Swapping side chains on a minibinder for thiamine-phosphate synthase

The target is thiamine-phosphate synthase from Planctomycetota.

Target sequence: MTKKDFLHRFRLYVLISSSIATKSVKETAGLAIDGGADAIQLREKTISDSEFISLAGEVRDITTKSGTLLVINDRVHVAKEINADGVHLGQQDMSALEARDIIGGGKIIGVSTHSVTQARRAQKDGADYIAIGPIYHTRTKDYEPSIGIQIIREISETVNIPFIAIGAITLDNLDEVLKAGASRVAVCSAIIGSNDIYSSTKQFKEKLNGQQAYG

Starting binder sequence: MKKKYKVLNIVQDDLPDVWLLVESPEGEKMFSELKDEEMIEFFWSLSQEEINEQIVEISDNGEIN

Computed backbone of the complex, before any changes:
Amino acid sequence: MTKKDFLHRFRLYVLISSSIATKSVKETAGLAIDGGADAIQLREKTISDSEFISLAGEVRDITTKSGTLLVINDRVHVAKEINADGVHLGQQDMSALEARDIIGGGKIIGVSTHSVTQARRAQKDGADYIAIGPIYHTRTKDYEPSIGIQIIREISETVNIPFIAIGAITLDNLDEVLKAGASRVAVCSAIIGSNDIYSSTKQFKEKLNGQQAYG
Amino acid sequence: MKKKYKVLNIVQDDLPDVWLLVESPEGEKMFSELKDEEMIEFFWSLSQEEINEQIVEISDNGEIN
């Protein structure tokens, strides 16, 4: 099974950041994997490259044993150094074309997108998957115009590569995301910020699999 | 190249990142990440009416200037 074949089958992507997690990054990854995470993304903004390589190497060992996909946020050279399965890039990061030159054709490149225009461009530039969001938020002003949920329907009609819905997704709002046409979600605080990372992950995974059972 | 965008709102997600919801001259709505701390403080200090008076320039790579 190729890594691209895996992307077409996976449902649950867990983002881990030490600043949010209730446990160490290593413990969080282990619990999320045991709970049914199909992919882990490591996201660290402030630690040094050498610290991140060490941390990511510990998670790589766990993901290798479980067969779980490991993706590094932003830092393409760290992804290459630890032999991650891929890298995830934002709009202001290195381009997908430049990242491909560094990590090679066998690795996964994901791109964060926030509009249909960006999603179409990411596909054209050779991204293997996109993230679309933020779908929900934790803080805003009084005005509530949203492109969050409706953009899922537009994206499903526009791009042919896998897409992943992200942004303050919780068990309470997950059904709305799935009804809008997303089959894959990325989750952060609702899992890694919870008191019971294993159970939270398992509940997300069961809801995602239950959607298939009802469809 | 830079375009002028109308600001519709400011939001924060659970990562946490801060975003401006903006509208392009062509009418497309999108989120653009706001990274500058002084700009973040400025936009959070505004009323909704004051936010809707703001125009920002955004480069092709999504950077707010």

Every structure and effect on binding described here comes from computation, not experiment.

Mutant 1. True or false: a binder with Leu15Tyr, Leu21Ile, Phe31Trp and Glu33Leu binds about as well as the starting design?

Prediction: False; it binds better and becomes the current lead. Binder Phe31, on the third strand, rests against target His114, Pro134 and Ile147. The larger Trp31 also reaches target Gly133, Ile135, Gly148 and Ile151, pairs backbones with His114, and hydrogen-bonds to His137 and the Pro134 backbone. Binder Tyr15 adds contact with target Leu15, while the other swaps alter little. Tryptophan's broad ring and hydrogen-bond donor plausibly help, though the four swaps share the credit.

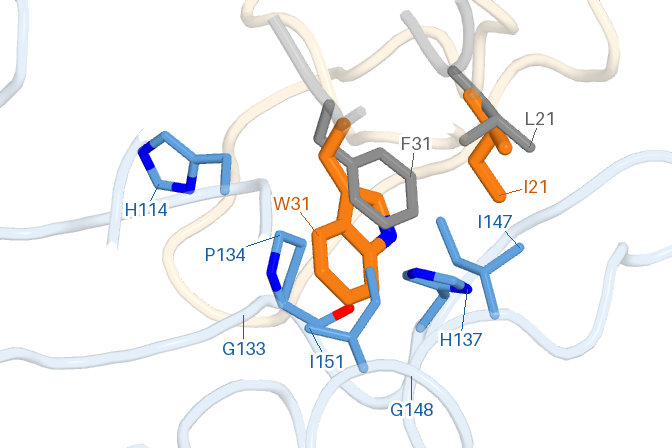
Phe31Trp and Leu21Ile near target His114, Pro134 and Ile147, with old side chains gray, new ones orange and target residues blue. Each close-up shows one of several predicted models, with close polar atoms joined by dashes; only those that persist from model to model count as bonds in the text.

Mutant 2. Do Gln12Met, Asp14Leu and Trp31Gln damage the interface?

Prediction: Yes, binding likely suffers greatly, so the lead stays. The mutant has no reliable modelled position on the target. Leucine cannot reproduce the side-chain hydrogen bonds from binder Asp14 to target Ala168 and Ser189, and glutamine offers far less packing surface than tryptophan. Either loss could matter.

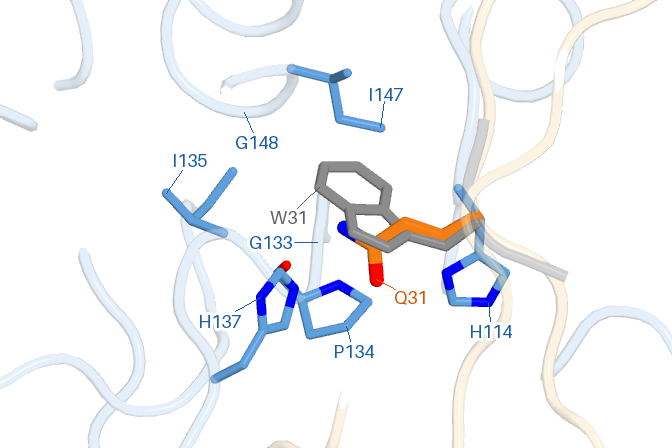
Trp31Gln overlaid on the lead's pose, near target His114, Pro134 and Ile147.

Mutant 3. Do Glu28Ser, Phe43Ala and Ile51Val improve binding?

Prediction: No, they make it much worse and are dropped. Binder Glu28 hydrogen-bonds to target Thr117 and the Val116 backbone, which serine seems too short to reach. Binder Val51 only grazes target Lys141, where isoleucine sits snugly. Binder Phe43 hardly meets the target, so any cost of removing its ring may lie within the binder's fold.

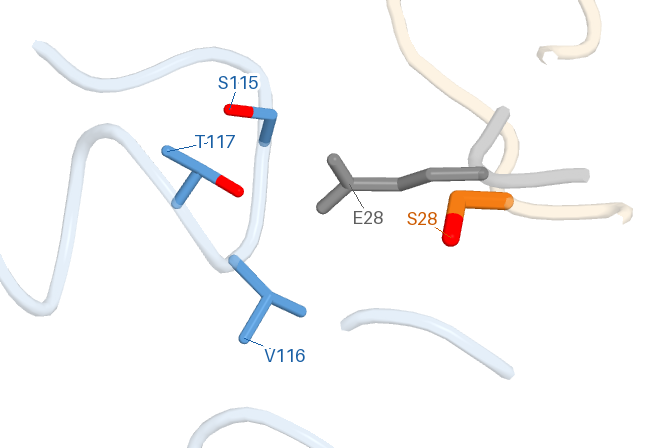
Glu28Ser beside target Ser115, Val116 and Thr117.

Mutant 4. Asp14Glu, Lys29Gln and Met30Tyr: gain, loss or wash?

Prediction: A large loss, leaving the lead unchanged. Binder Glu14 still bonds to the target Ala168 backbone but trades Ser189 for Cys188, suggesting that length matters here even when charge is kept. Binder Gln29 stays against target Ile147, and binder Tyr30 adds contact with target Thr117, but neighbouring Trp31 loses its backbone pairing with target His114.

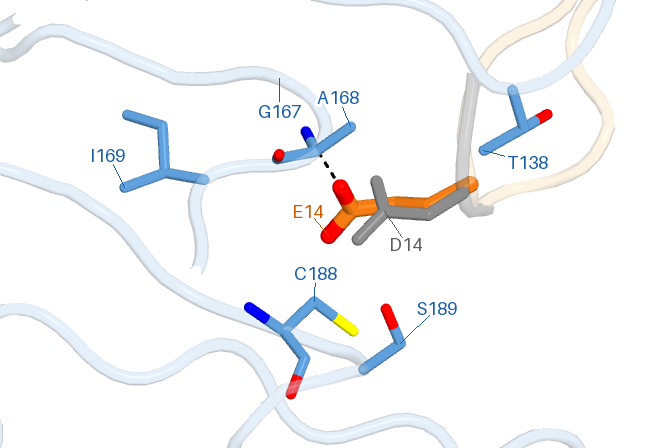
Asp14Glu beside target Ala168, Cys188 and Ser189.

Mutant 5. What is the effect of Ile10Glu, Gln48Ala, Ile51Trp and Asn61Tyr on binding?

Prediction: Strongly negative, and none is kept. No dependable complex emerges. In the current lead, binder Ile10 and Ile51 both lie against target Lys141, and binder Gln48 touches target Tyr143. A charge and a bulky ring may disrupt the packing around that lysine.

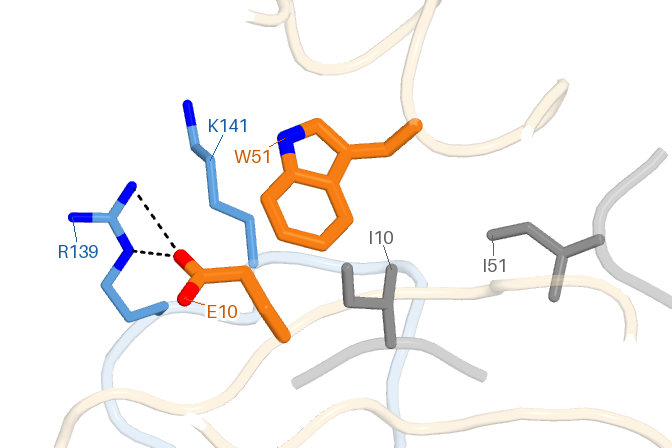
Ile10Glu and Ile51Trp near target Arg139 and Lys141.

Mutant 6. Should a binder with Leu8Gly, Gln12Met, Ile21Phe and Asp60Ile be a priority to make?

Prediction: No, set it aside; binding falls sharply. Its placement is uncertain. Binder Gln12 and Asp60 hydrogen-bond to the target through their backbones, which new side chains could in principle preserve. Glycine may instead loosen the first strand, or phenylalanine may crowd target Pro145 and Ile147.

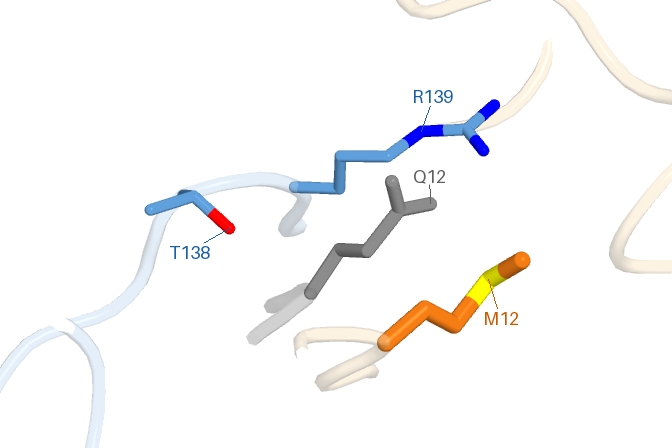
Gln12Met beside target Thr138 and Arg139.

Mutant 7. True or false: Leu8Arg, Ile10Asn, Asp13Ser and Ile21Phe leave binding about equal to the current lead's?

Prediction: False; binding is far worse, and the lead stands. The new contacts cannot be trusted. In the lead, binder Ile10, Asp13 and Ile21 lean on target Lys141, Pro134 and Ile147, respectively, so several supports change at once. Phenylalanine at binder position 21 again accompanies a loss, but is not tested alone.

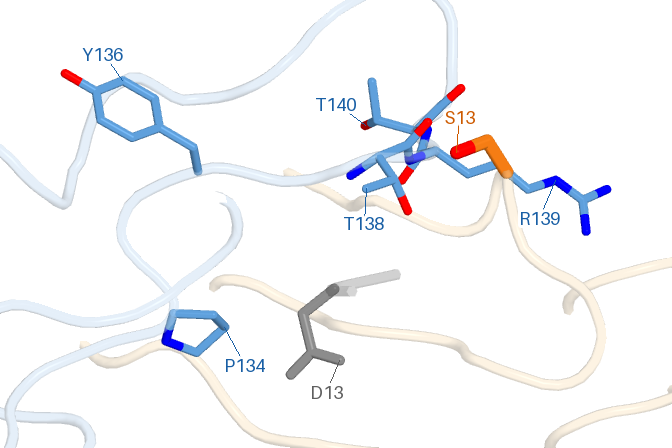
Asp13Ser overlaid on the lead's pose, near target Pro134 and Thr138.

Mutant 8. Would Trp31Tyr, Leu33Ile and Leu46Lys harm the interface?

Prediction: Yes, binding likely suffers badly, so they are discarded. Binder Tyr31 retains tryptophan's hydrogen bonds and gains packing against target His137, but gives up Ile135 and Gly148. Binder Ile33 remains marginal. Binder Lys46 keeps the backbone bond to target Lys141, though it may bring like charges together. These modest contact changes do not fully explain the drop.

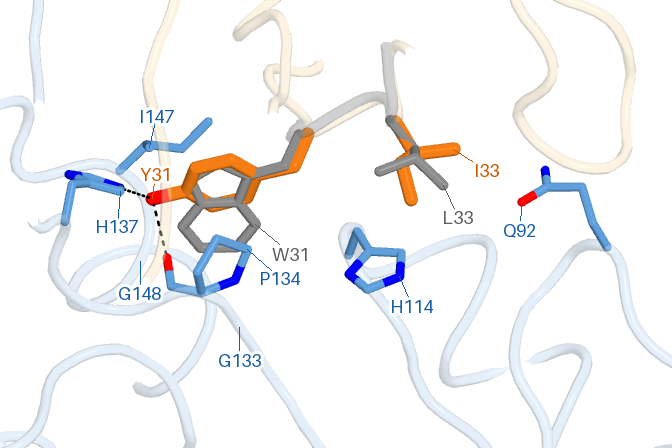
Trp31Tyr and Leu33Ile near target Gln92, His114, Pro134 and His137.

Mutant 9. Does combining Asp13Thr, Tyr15Glu, Trp31Met and Glu63Tyr strengthen binding?

Prediction: No, it greatly weakens binding, and the lead remains. The mutant finds no convincing pose. It removes two binder rings: Tyr15, which meets target Arg43 and Cys188, and Trp31, which covers the patch around target Pro134. Flexible methionine, although hydrophobic, may be a poor substitute for a flat ring.

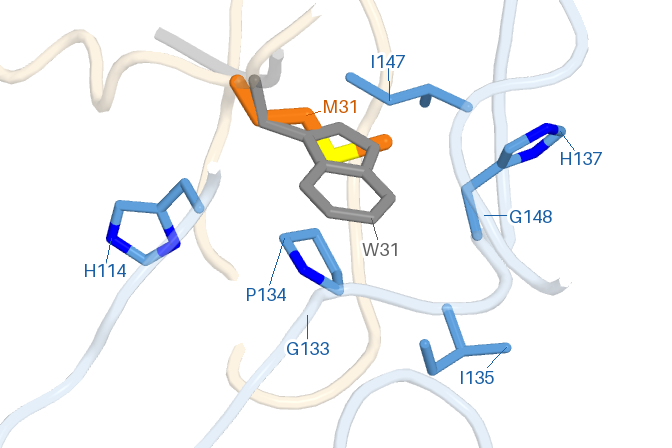
Trp31Met near target His114, Pro134 and Ile147.

Mutant 10. Are Val11Gln, Glu28Thr, Trp31Gln and Trp44Glu a gain, a loss or a wash?

Prediction: A heavy loss, and none carries forward. The bound arrangement is unresolved. In the current lead, binder Val11 and Trp44 together cover target His137 and Arg139 through Lys141. Making both polar, along with binder Trp31, probably strips away much of the interface's packing.

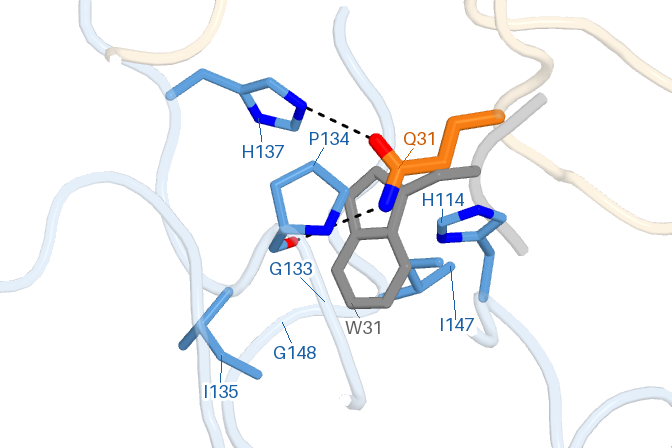
Trp31Gln near target His114, Pro134 and His137.

Mutant 11. How do Asn9Leu, Gln12Val and Asp14Ser affect binding?

Prediction: Very negatively, so the lead is retained. Binder Leu9 exchanges hydrogen bonds to target Thr140 and Tyr143 for packing against Glu144 and Pro145. Binder Ser14 loses hold of target Ala168 and Ser189. Binder Val12 preserves all of glutamine's contacts, making the lost polar bonds at the other two positions the likelier cause.

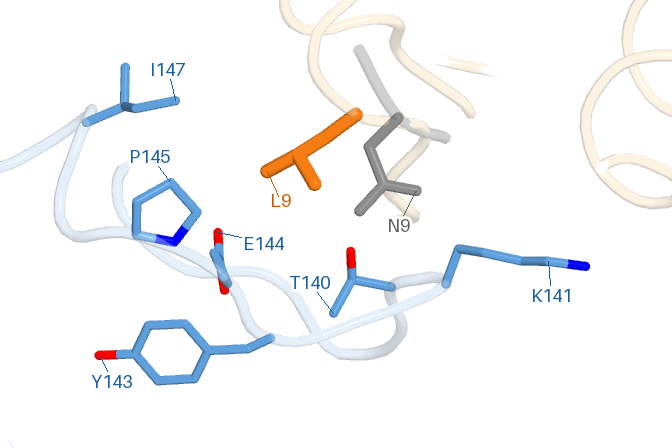
Asn9Leu near target Thr140, Tyr143, Glu144 and Pro145.

Mutant 12. Is a binder with Ile21Gln, Glu28Ser and Ser45Asp worth prioritizing?

Prediction: No, pass it over; binding drops steeply. Binder Gln21 gains a hydrogen bond to target Ser146 but leaves Pro145, and binder Asp45 only brushes target Lys141. As in mutant 3, binder Ser28 forfeits the bonds to target Val116 and Thr117. The repetition suggests that glutamate's reach to this helix matters.

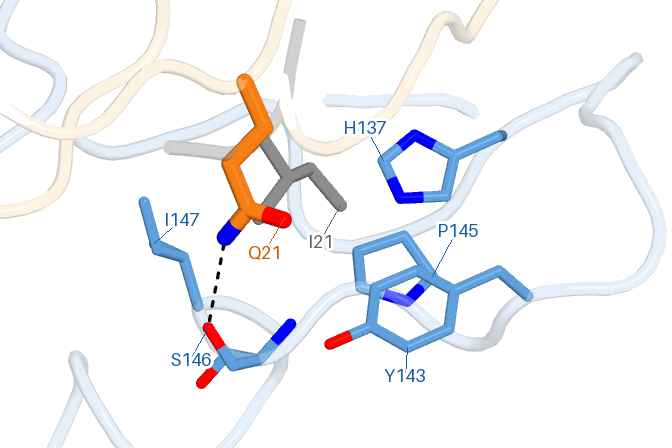
Ile21Gln beside target Pro145, Ser146 and Ile147.

Mutant 13. True or false: the Asp17Glu, Ile21Ala and Gly62Asn mutant and the current lead bind about equally?

Prediction: False; the mutant binds better and becomes the current lead. Binder Glu17 maintains the salt bridge to target Arg43. Binder Ala21 touches target Ile147 but no longer Pro145, while binder Asn62 supplies a side chain that meets target Gln91 and hydrogen-bonds to Gln118. Binder Leu8 and Lys29 now engage target Ser146, perhaps because alanine leaves room, and binder Tyr15 gains a backbone bond to target Arg43. Some contacts go, including the hydrogen bond from binder Trp31 to target Pro134. No single swap can be credited.

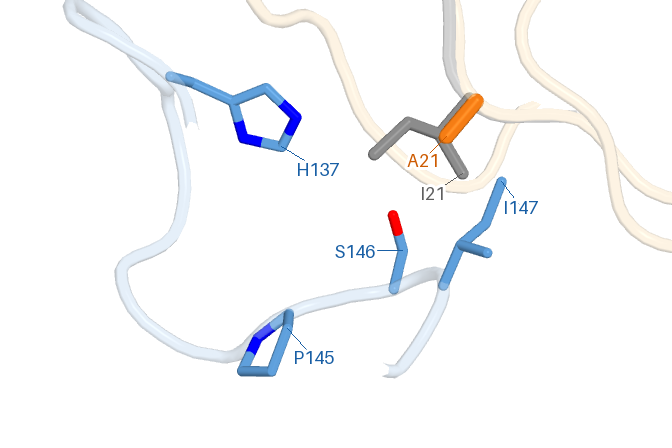
Ile21Ala beside target Pro145, Ser146 and Ile147.

Mutant 14. Do Tyr15Gln, Trp31Phe, Gln48Ile and Asn61Ile hurt the interface?

Prediction: Yes, binding likely suffers, so mutant 13 remains the lead. Binder Phe31 keeps its backbone pairing with target His114 but loses packing against His114, Ile135 and Ile151. Binder Gln15 adds a hydrogen bond to target Arg43 while leaving Ile166, and binder Ile61 slips off target Gln92. Reduced packing is a plausible cause.

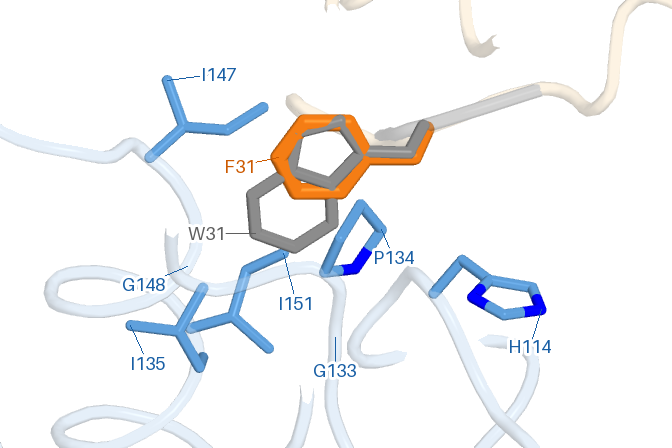
Trp31Phe near target His114, Ile135 and Ile151.

Mutant 15. Does binding improve with Trp31Phe, Trp44Lys, Gln48Ile and Glu63Leu?

Prediction: No, it becomes far worse, and the swaps are dropped. No credible pose results. Mutant 14 shares two of these swaps and still docks, which casts suspicion on Trp44Lys or Glu63Leu. The former replaces a ring lying against target Arg139 and Lys141 with a positive charge they may repel.

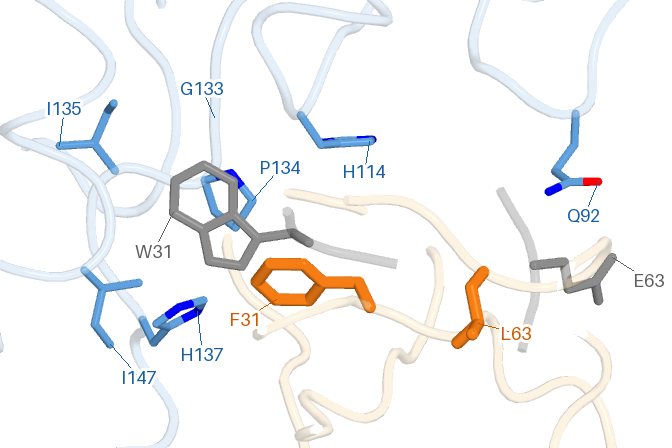
Trp31Phe and Glu63Leu near target Gln92, His114 and Pro134.

Mutant 16. A quick check on Tyr15Leu, Trp31Phe, Lys35Ile and Asn61Gly: gain, loss or wash?

Prediction: A loss, so the lead holds. Two swaps restore starting residues. Binder Leu15 trades target Ile166 for Cys188, and binder Phe31 gains target His137 but no longer reaches Gly133, Ile135 or Ile151. Binder Gly61 bonds to target Gln92 through its backbone, and binder Ile35 makes no lasting contact. As in mutant 14, contacts with target Ser146 vanish, and the smaller ring may fill its site less well.

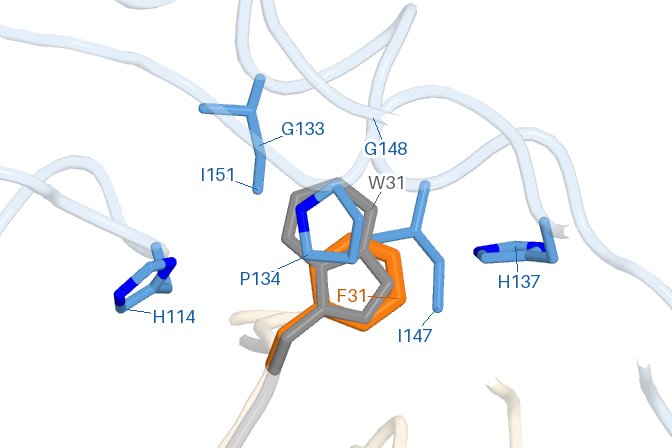
Trp31Phe near target Pro134, His137 and Ile147.

Mutant 17. What effect do Asp13Tyr, Trp31Arg, Ser45Leu and Ile51Leu have on binding?

Prediction: A strongly negative one, and none is adopted. The mutant cannot be placed with confidence. Arginine would bring a charge among target Pro134, Ile135, Ile147 and Ile151, where burial is probably costly. Binder Tyr13 might also crowd target Pro134.

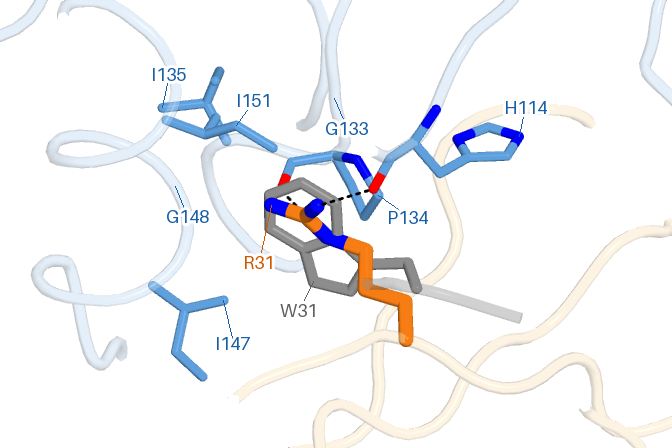
Trp31Arg near target Pro134, Ile135, Ile147 and Ile151.

Mutant 18. Should Gln12Asn, Asp14Gly and Glu63Ile take priority when choosing binders to make?

Prediction: No, leave them out; binding falls greatly. The modelled complex is unreliable. Glycine removes the carboxylate that binder Asp14 presents to target Ala168 and Ser189 and may slacken the loop, although the other swaps could contribute.

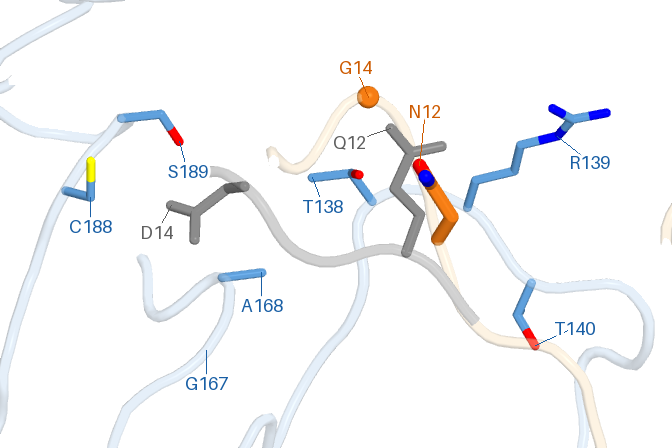
Asp14Gly and Gln12Asn overlaid on the lead's pose, near target Thr138, Ala168 and Ser189.

The best predicted binder overall is mutant 13, which differs from the start by Leu15Tyr, Asp17Glu, Leu21Ala, Phe31Trp, Glu33Leu and Gly62Asn.

Final binder sequence: MKKKYKVLNIVQDDYPEVWLAVESPEGEKMWSLLKDEEMIEFFWSLSQEEINEQIVEISDNNEIN

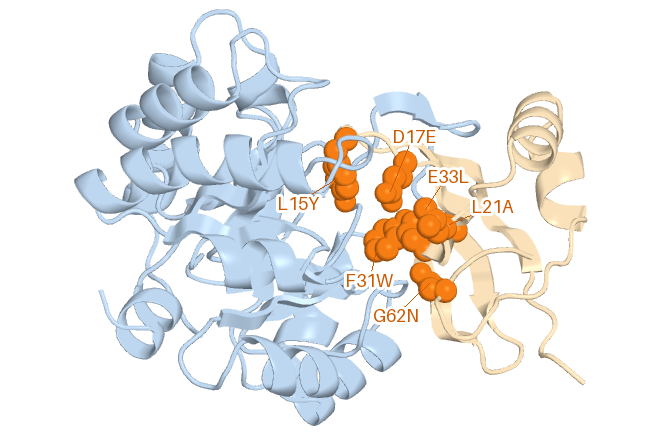
The whole final complex, with the target pale blue, the binder pale orange and side chains that differ from the start as orange spheres.

What does this target want from a binder? Because swaps always come in groups, each preference is an inference. The predictions favor tryptophan at binder position 31, spanning target His114, Pro134 and the nearby isoleucines. They also favor well-placed acids on the binder: Asp14 for target Ala168 and Ser189, Glu28 for target Thr117, and either acid at position 17 for target Arg43. Binder positions 10 to 13 hold target Thr138 through Lys141 by backbone hydrogen bonds, supported by the binder's polar Asn9 and hydrophobic Val11, Trp44 and Ile51. Tyrosine at binder position 15, a small nonpolar residue at 21 and asparagine at 62 accompany predicted gains.

The predictions argue against replacing binder Trp31, even with another aromatic residue, altering Asp14 or shortening Glu28. They also disfavor mutants with a charge at binder position 44, polar residues at 10 or 11, or phenylalanine or glutamine at 21.